Fitting a minibinder to a YgjP-like metallopeptidase domain

This site asks a binder to cover a patch of methionine, leucine, alanine and tyrosine side chains while also accommodating the lysines and exposed loop backbone around it. Burying the greasy part is favorable, but any polar group covered along the way loses water and needs a new partner. The target is a YgjP-like metallopeptidase domain-containing protein, and the binder is a 64-residue minibinder. Every structure here is a computed model of the pair, and every outcome is a prediction from those models, not a measurement.

Target sequence: MISPESFKQLVGEWAKICNVEIKEIHLRKMKNKWASCSSRGRLTFDPAILQQSKDERKKIIVHELLHLKYPNHGKMFRALLNAYTADKEID

Starting binder: SPVLTDAQIQERYDAAADLVERIRAGQVGGLSPAGQRRRIRRLKRRMRILLVMAMTKKPGDPNQ

Predicted structure:
Amino acid sequence: MISPESFKQLVGEWAKICNVEIKEIHLRKMKNKWASCSSRGRLTFDPAILQQSKDERKKIIVHELLHLKYPNHGKMFRALLNAYTADKEID
Amino acid sequence: SPVLTDAQIQERYDAAADLVERIRAGQVGGLSPAGQRRRIRRLKRRMRILLVMAMTKKPGDPNQ
């Protein structure tokens, strides 16, 4: 549905919106999860994400980007995730 | 003025959110219902400020 190049560009755009630095973006088959991140800004996504809906891709991307700053799924993590993903009004 | 780290922002937000829950659960004594509402409003305003700070803070800011 979306190309790997367009996906990596989309991740970079979300990183700017979320105010997060990233270093590397990789697509690699994963066993039990959609994505992972290292503390050094390396993000890895399962290639099946390219076939997910726009909204599901956004949620997965933002979720992983926020883990670069906030390793815990605490109340603030969820509030940030909601703030970035729920604000999608365009006309 | 000093800039809070990401960890400090999260810690303050989560602590304020936990306190709101304790007040709502009746676990904070000495407050009338109006006092409870006022304190919850103040805590939620602080949480909103911290959330905005997190969303606008520049990446990679070193610890203070």
């Amino acid at each position: 549905m979306i190309s790997p190049e367009s996906f990596k560009q989309l991740v970079g755009e979300w990183a700017k919106i979320c105010n997060v630095e990233i270093k590397e973006i990789h697509l690699r088959k994963m066993k039990n999860k959609w994505a992972s991140c290292s503390s050094r800004g390396r993000l890895t996504f399962d290639p099946a994400i390219l076939q997910q809906s726009k909204d599901e891709r956004k949620k997965i991307i933002v979720h992983e980007l926020l883990h670069l700053k906030y390793p815990n799924h605490g109340k603030m993590f969820r509030a940030l995730l909601n703030a970035y993903t729920a604000d999608k009004e365009i006309d | 003025s000093p800039v809070l780290t990401d960890a400090q922002i999260q810690e303050r937000y989560d602590a304020a959110a936990d306190l709101v829950e304790r007040i709502r659960a009746g676990q904070v004594g000495g407050l009338s219902p109006a006092g409870q509402r006022r304190r919850i409003r103040r805590l939620k305003r602080r949480m909103r400020i911290l959330l905005v700070m997190a969303m606008t803070k520049k990446p990679g800011d070193p610890n203070q």

At the start, the binder's first helix lies along target Y70, K75 and M76. Its second helix rests on target A79, L80, A83 and Y84, and the loop that follows runs past target N19, V20 and E21. Each round mutates the parent sequence, meaning the best design so far, and only an improvement replaces it. Residues belong to the binder unless marked as the target's.

Round 1 makes Y13W and K58Y. Y13, in the first helix, lies against target K75 and M76, while the loop residue K58 only grazes target N19. In silico, the pair should lower affinity for the target. The variant has no reliable placement, so there are no new contacts to read. The larger indole may fit poorly, but either mutation could be responsible.

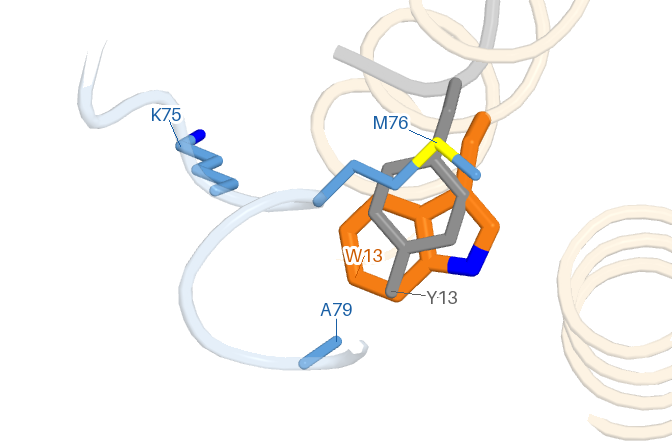
Y13W beside target K75, M76 and A79, with the old side chain in gray, the new one in orange and target residues in blue. These views use one predicted model apiece and draw its polar contacts as dashes; the text goes by what most predictions agree on, which may be fewer bonds.

Round 2 makes Q10M and D14Y, both in the first helix. Q10 contacts target Y70 and M76, and D14 hydrogen-bonds to the backbone of that methionine. The predicted effect on affinity is detrimental, and the binding mode becomes uncertain. A short carboxylate suits a backbone NH, and tyrosine probably cannot reproduce that geometry, though Q10M may contribute too.

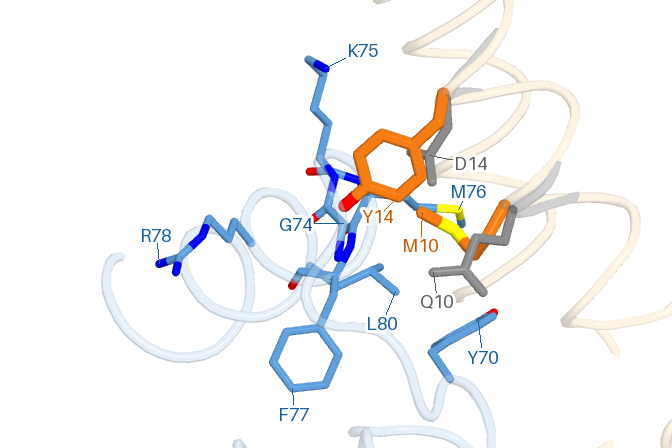
Q10M and D14Y laid onto the earlier design's pose, near target Y70, K75 and M76.

Round 3 makes D6S alone. D6 sits in the loop before the first helix, against target K69 and Y70. The modelled effect on binding is favorable, and D6S enters the parent sequence. Serine keeps only the contact with target Y70, but in the second helix A54 gains a backbone hydrogen bond to that tyrosine and packing against both it and target M76. The smaller, neutral residue may let the binder settle closer.

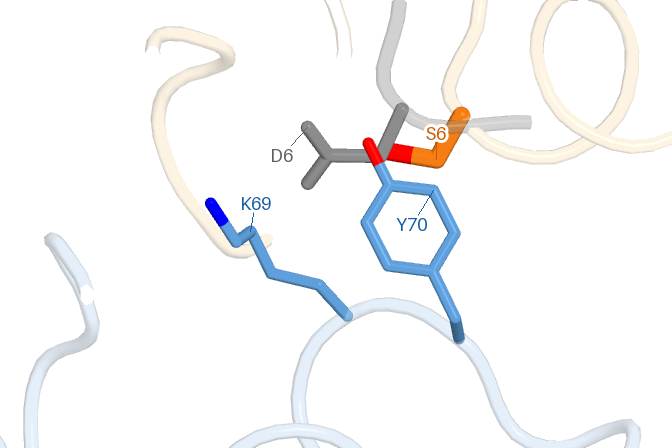
D6S with target K69 and Y70.

Round 4 makes Q10L and D18G. In the current parent, Q10 touches target Y70 and M76 and bonds to the backbone of target N72, while D18, further along the helix, forms a salt bridge with target K75. In silico, these mutations should lower affinity sharply. No dependable pose emerges. Neither replacement can make its predecessor's polar interaction, and glycine tends to destabilize helices, so several causes are plausible.

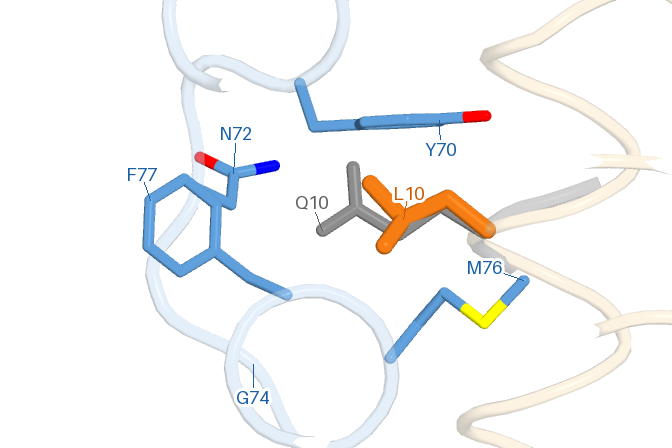
Q10L among target Y70, N72 and M76.

Round 5 makes D14L and K57T. D14 bonds to the backbone of target K75 and M76, and K57, just past the second helix, uses its own backbone to bond with target N19 and K69. The expected effect on affinity is strongly detrimental. The complex is too uncertain to interpret, but leucine would presumably leave those target backbone groups without a partner, and a branched threonine could also reshape the loop.

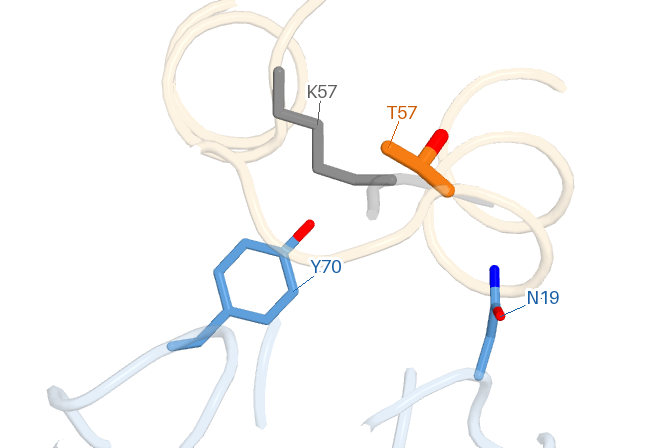
K57T near target N19 and Y70.

Round 6 makes A17F and L51I. A17 in the first helix touches target K75, and L51 in the second rests on target A79 and L80. The computed effect on binding is unfavorable. Both new residues keep the same partners, but the salt bridge from binder E21 to target K75 disappears. Phenylalanine might disturb the lysine, or isoleucine might fit less snugly; this round cannot separate the two.

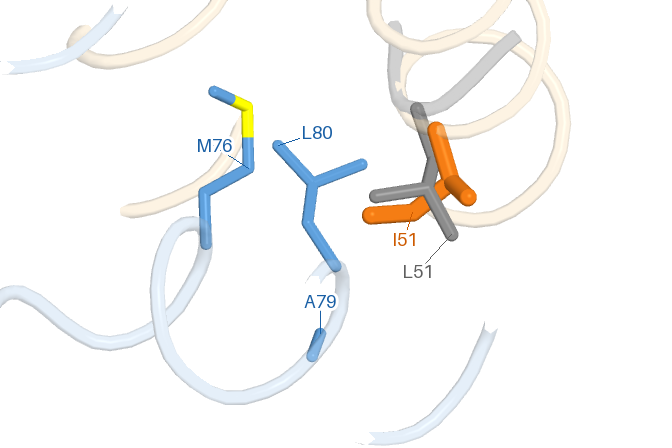
L51I with target M76, A79 and L80.

Round 7 makes Q10S and A54F. Q10 still meets target Y70, M76 and N72. A54 nestles against target Y70, M76 and L80, with its backbone bonded to target K69 and Y70. In silico, the combination should greatly lower affinity, and the binder finds no well-defined position. I suspect a phenyl ring cannot fit where the chains approach so closely, although Q10S is not cleared.

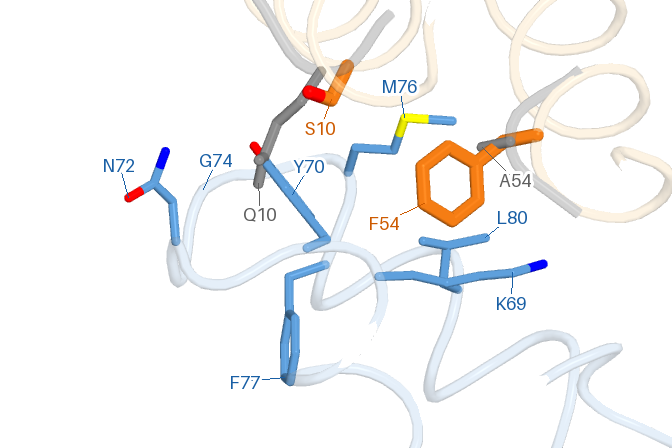
A54F and Q10S amid target K69, Y70, N72, M76 and L80.

Round 8 makes T56R and P59E. T56 ends the second helix with a backbone hydrogen bond to target N19, and P59 in the following loop lies on target V20 and E21. Essentially no effect on affinity is expected, so the parent sequence stays. R56 retains the bond, as a main-chain interaction allows, and E59 contacts target K69 instead. The exchange of contacts may roughly break even.

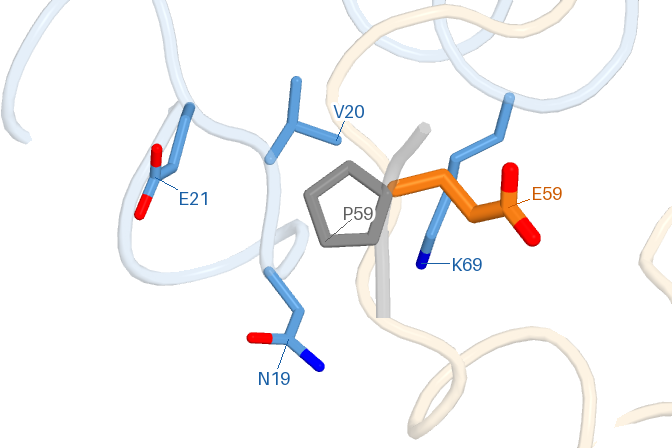
P59E with target N19, V20, E21 and K69.

Round 9 makes Q10A and P59N, replacing the glutamine that meets target Y70, M76 and N72 and the proline on target V20 and E21. The predicted effect on binding is favorable, and both are carried forward. A10 touches only target M76. N59 keeps the proline's partners, adds target L68 and hydrogen-bonds to the backbone of target E21. Elsewhere, D14 gains packing against target K75, and K57 loses its bond to target N19. The new amide interaction is an attractive explanation, but trimming position 10 could help as well.

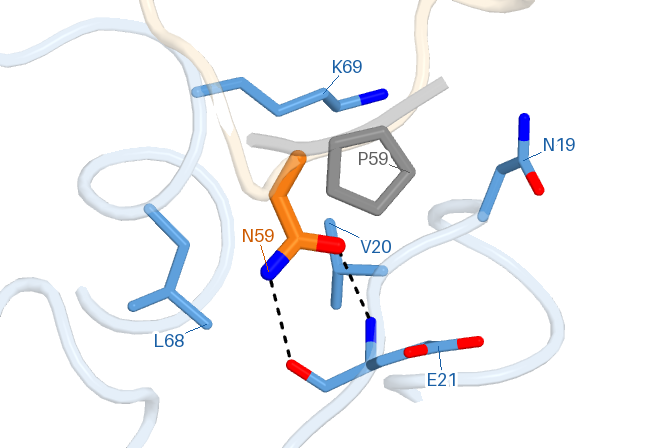
P59N with target V20, E21 and L68.

Round 10 makes Y13R and L51A. Y13 now covers target K75, M76 and A79, and L51 covers target A79 and L80. In silico, the pair should lower affinity severely, and it leaves no trustworthy pose. The likely cost is lost hydrophobic cover from both helices, perhaps compounded by a positive charge beside target K75.

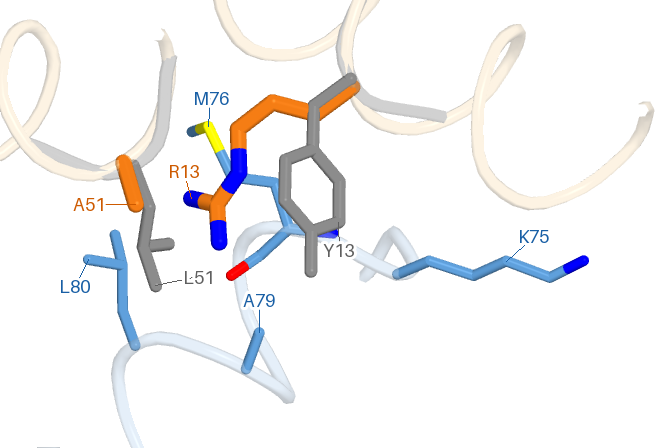
Y13R and L51A laid onto the earlier design's pose, with target K75, M76, A79 and L80.

Round 11 makes S6D and N59P, restoring two starting residues. S6 touches target Y70, and N59 engages target V20, E21 and L68. The modelled effect on affinity is detrimental. D6 regains target K69, while P59 merely brushes target N19. Some contacts return at A10, M55 and K57, but A54 loses its packing against target Y70 and its backbone bonds to target K69 and Y70. This mirrors round 3 and suggests that position 6 influences how A54 seats, though losing N59 may also matter.

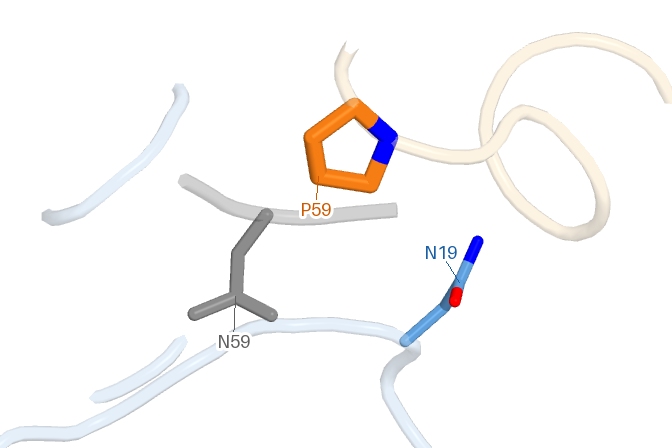
N59P near target N19, with the old binder laid onto the new pose.

Round 12 makes D14A and D18E. D14 sits against target G74 and K75 and bonds to the backbone of target K75 and M76, while D18 pairs with the lysine's charge. The computed effect on binding is strongly unfavorable, with no convincing placement. Glutamate preserves the charge, whereas alanine cannot make the side-chain hydrogen bonds, so D14A is the likelier culprit. It fits the other losses involving D14, though none isolates that position.

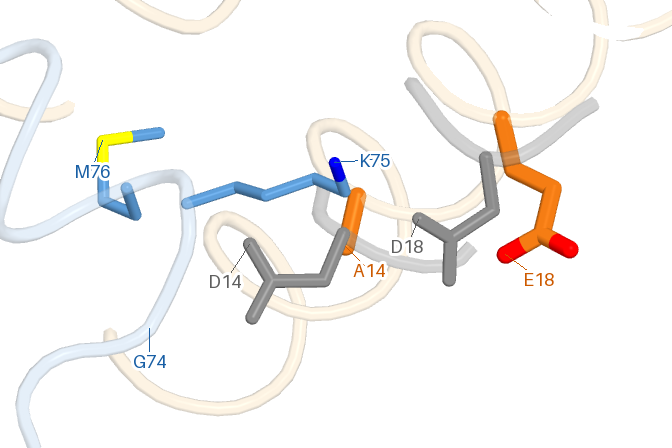
D14A and D18E with target G74, K75 and M76.

Round 13 makes D18L alone, at the aspartate that bridges to target K75. In silico, it should lower affinity for the target. Leucine finds no consistent contact, which suggests that the salt bridge is useful and that a nonpolar residue of similar size has nothing to offer here.

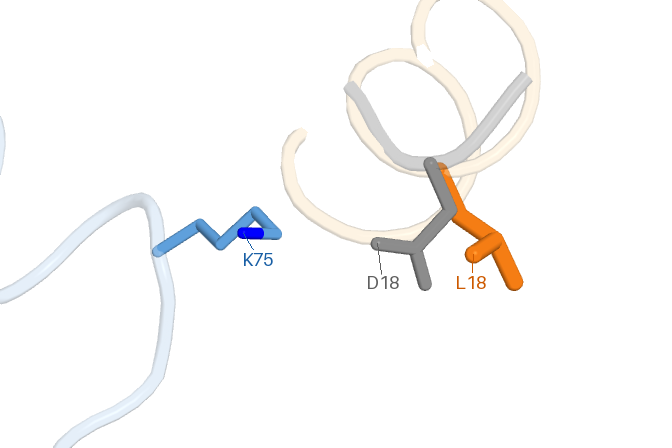
D18L with target K75.

Round 14 makes A10P and T56Q. A10 touches target M76, and the backbone of T56 bonds to target N19. The predicted effect on affinity is beneficial, and both join the parent sequence. P10 contacts target Y70 as well as M76, and Q56 keeps the backbone bond. N59 picks up target K69, while S6 lets go of target Y70. Proline is often tolerated near the start of a helix, and its ring may supply compact packing, but Q56 could share the credit.

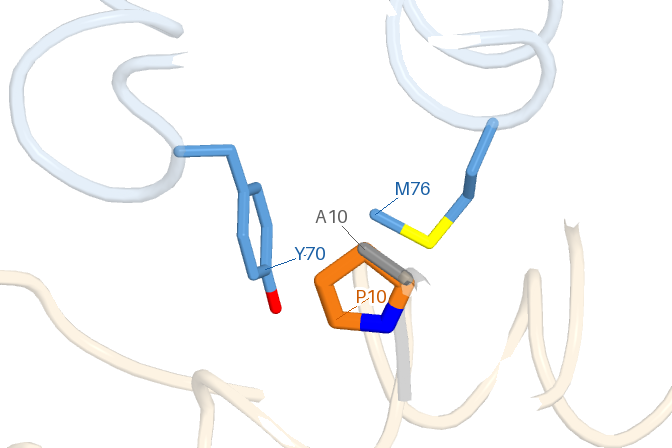
A10P with target Y70 and M76.

Round 15 makes G60E, at a loop glycine that only skims target L68. The modelled effect on binding is neutral, and the parent sequence is unchanged. Glutamate makes no lasting contact, and A17 loses its packing against target K75. Position 60 probably lies outside the working interface.

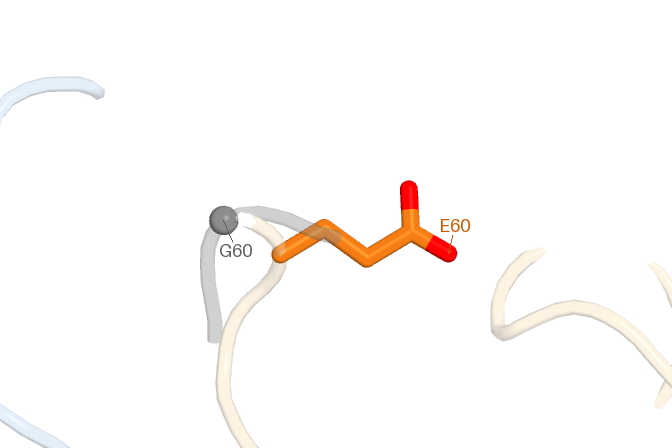
G60E, with no target residue close enough to be drawn.

Round 16 makes K58W, at a loop lysine that now lies against target N19. In silico, it should lower affinity substantially. Tryptophan contacts target K69 instead, and backbone hydrogen bonds are lost from M55 to target K69 and from Q56 to target N19. I9 gains contact with target M76, while A17 slips off target K75. The bulky ring appears to find its place at the expense of the neighboring main-chain pairing.

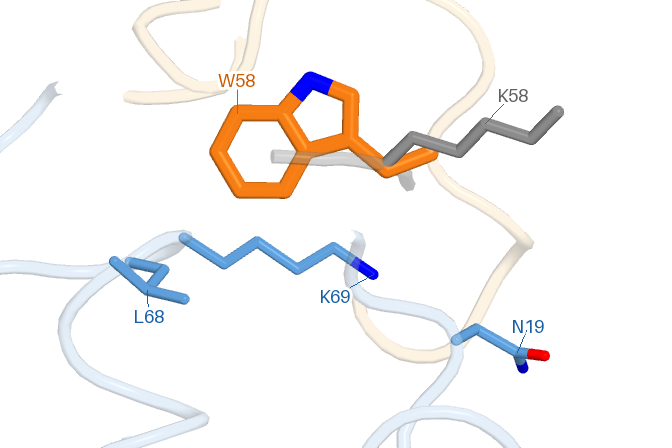
K58W with target N19, L68 and K69.

Round 17 makes I9L and G60E. I9, early in the first helix, scarcely reaches target Y70 and M76, and G60 is just as marginal against target L68. The expected effect on affinity is beneficial, and both are kept. L9 packs against target M76, S6 recovers target Y70, and E60 again has no stable partner. Since G60E alone is neutral in the same parent, the gain most likely comes from I9L, whose differently branched side chain seems to reach the methionine better.

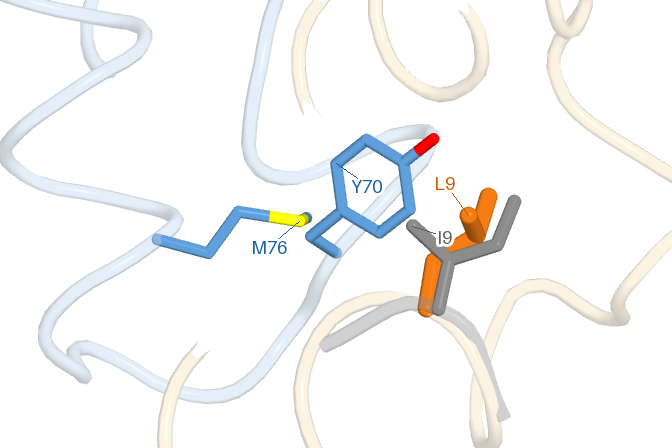
I9L with target Y70 and M76.

Round 18 makes Y13W and A17Q. Y13 lies across target K75, M76 and A79, and A17 only just meets target K75. The computed effect on binding is detrimental, so neither is kept. Both replacements have the same contacts as before, and M55 even gains a backbone hydrogen bond to target Y84, so the contacts do not explain the loss. Y13W also appears in the unfavorable round 1, which makes it suspect without proving the case.

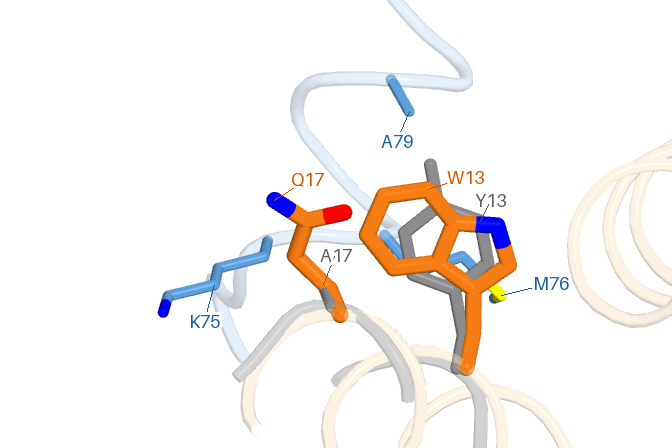
Y13W and A17Q with target K75, M76 and A79.

The best design overall comes from round 17 and carries D6S, I9L, Q10P, T56Q, P59N and G60E. It is predicted to bind far better than the starting design, with a confidently modelled interface.

Final binder: SPVLTSAQLPERYDAAADLVERIRAGQVGGLSPAGQRRRIRRLKRRMRILLVMAMQKKNEDPNQ

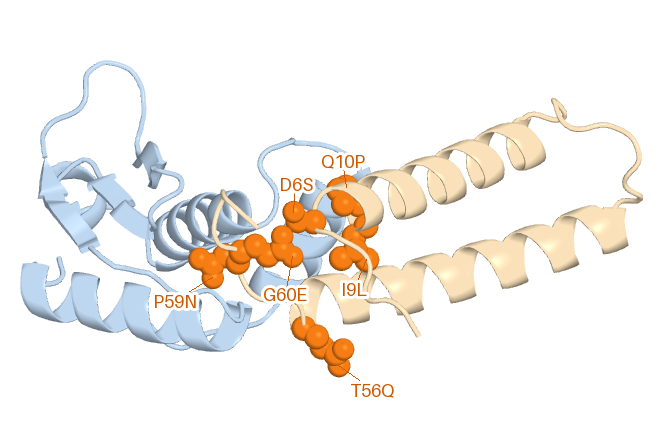
The whole final complex, with the target in pale blue, the binder in pale orange and the side chains that differ from the start as orange spheres.

The predictions favor close-fitting nonpolar cover over target Y70, M76, A79, L80 and Y84. Leucine at binder position 9, a compact proline at 10 and tyrosine at 13 supply it from the first helix, and L51, A54 and M55 from the second. Beside this patch, they favor aspartate at 14 for the backbone of target K75 and M76, and aspartate at 18 for the lysine's charge. A small, neutral serine is preferred to aspartate at 6, apparently helping A54 approach the target. Positions 54 to 57 hydrogen-bond through their main chain to target N19, K69 and Y70, and asparagine at 59 adds a bond to the backbone of target E21. Positions 56 and 60 appear tolerant of long polar side chains.

The clearest things to avoid, each from a single mutation, are leucine in place of the salt bridge at 18 and tryptophan at 58. With less certainty, because the mutations come in pairs, the predictions also disfavor replacing D14, exchanging Y13 or L51, and enlarging A17 or A54. Every round that introduces a new aromatic ring lowers predicted affinity, so the models favor modest side chains that leave the backbone hydrogen bonds room to form.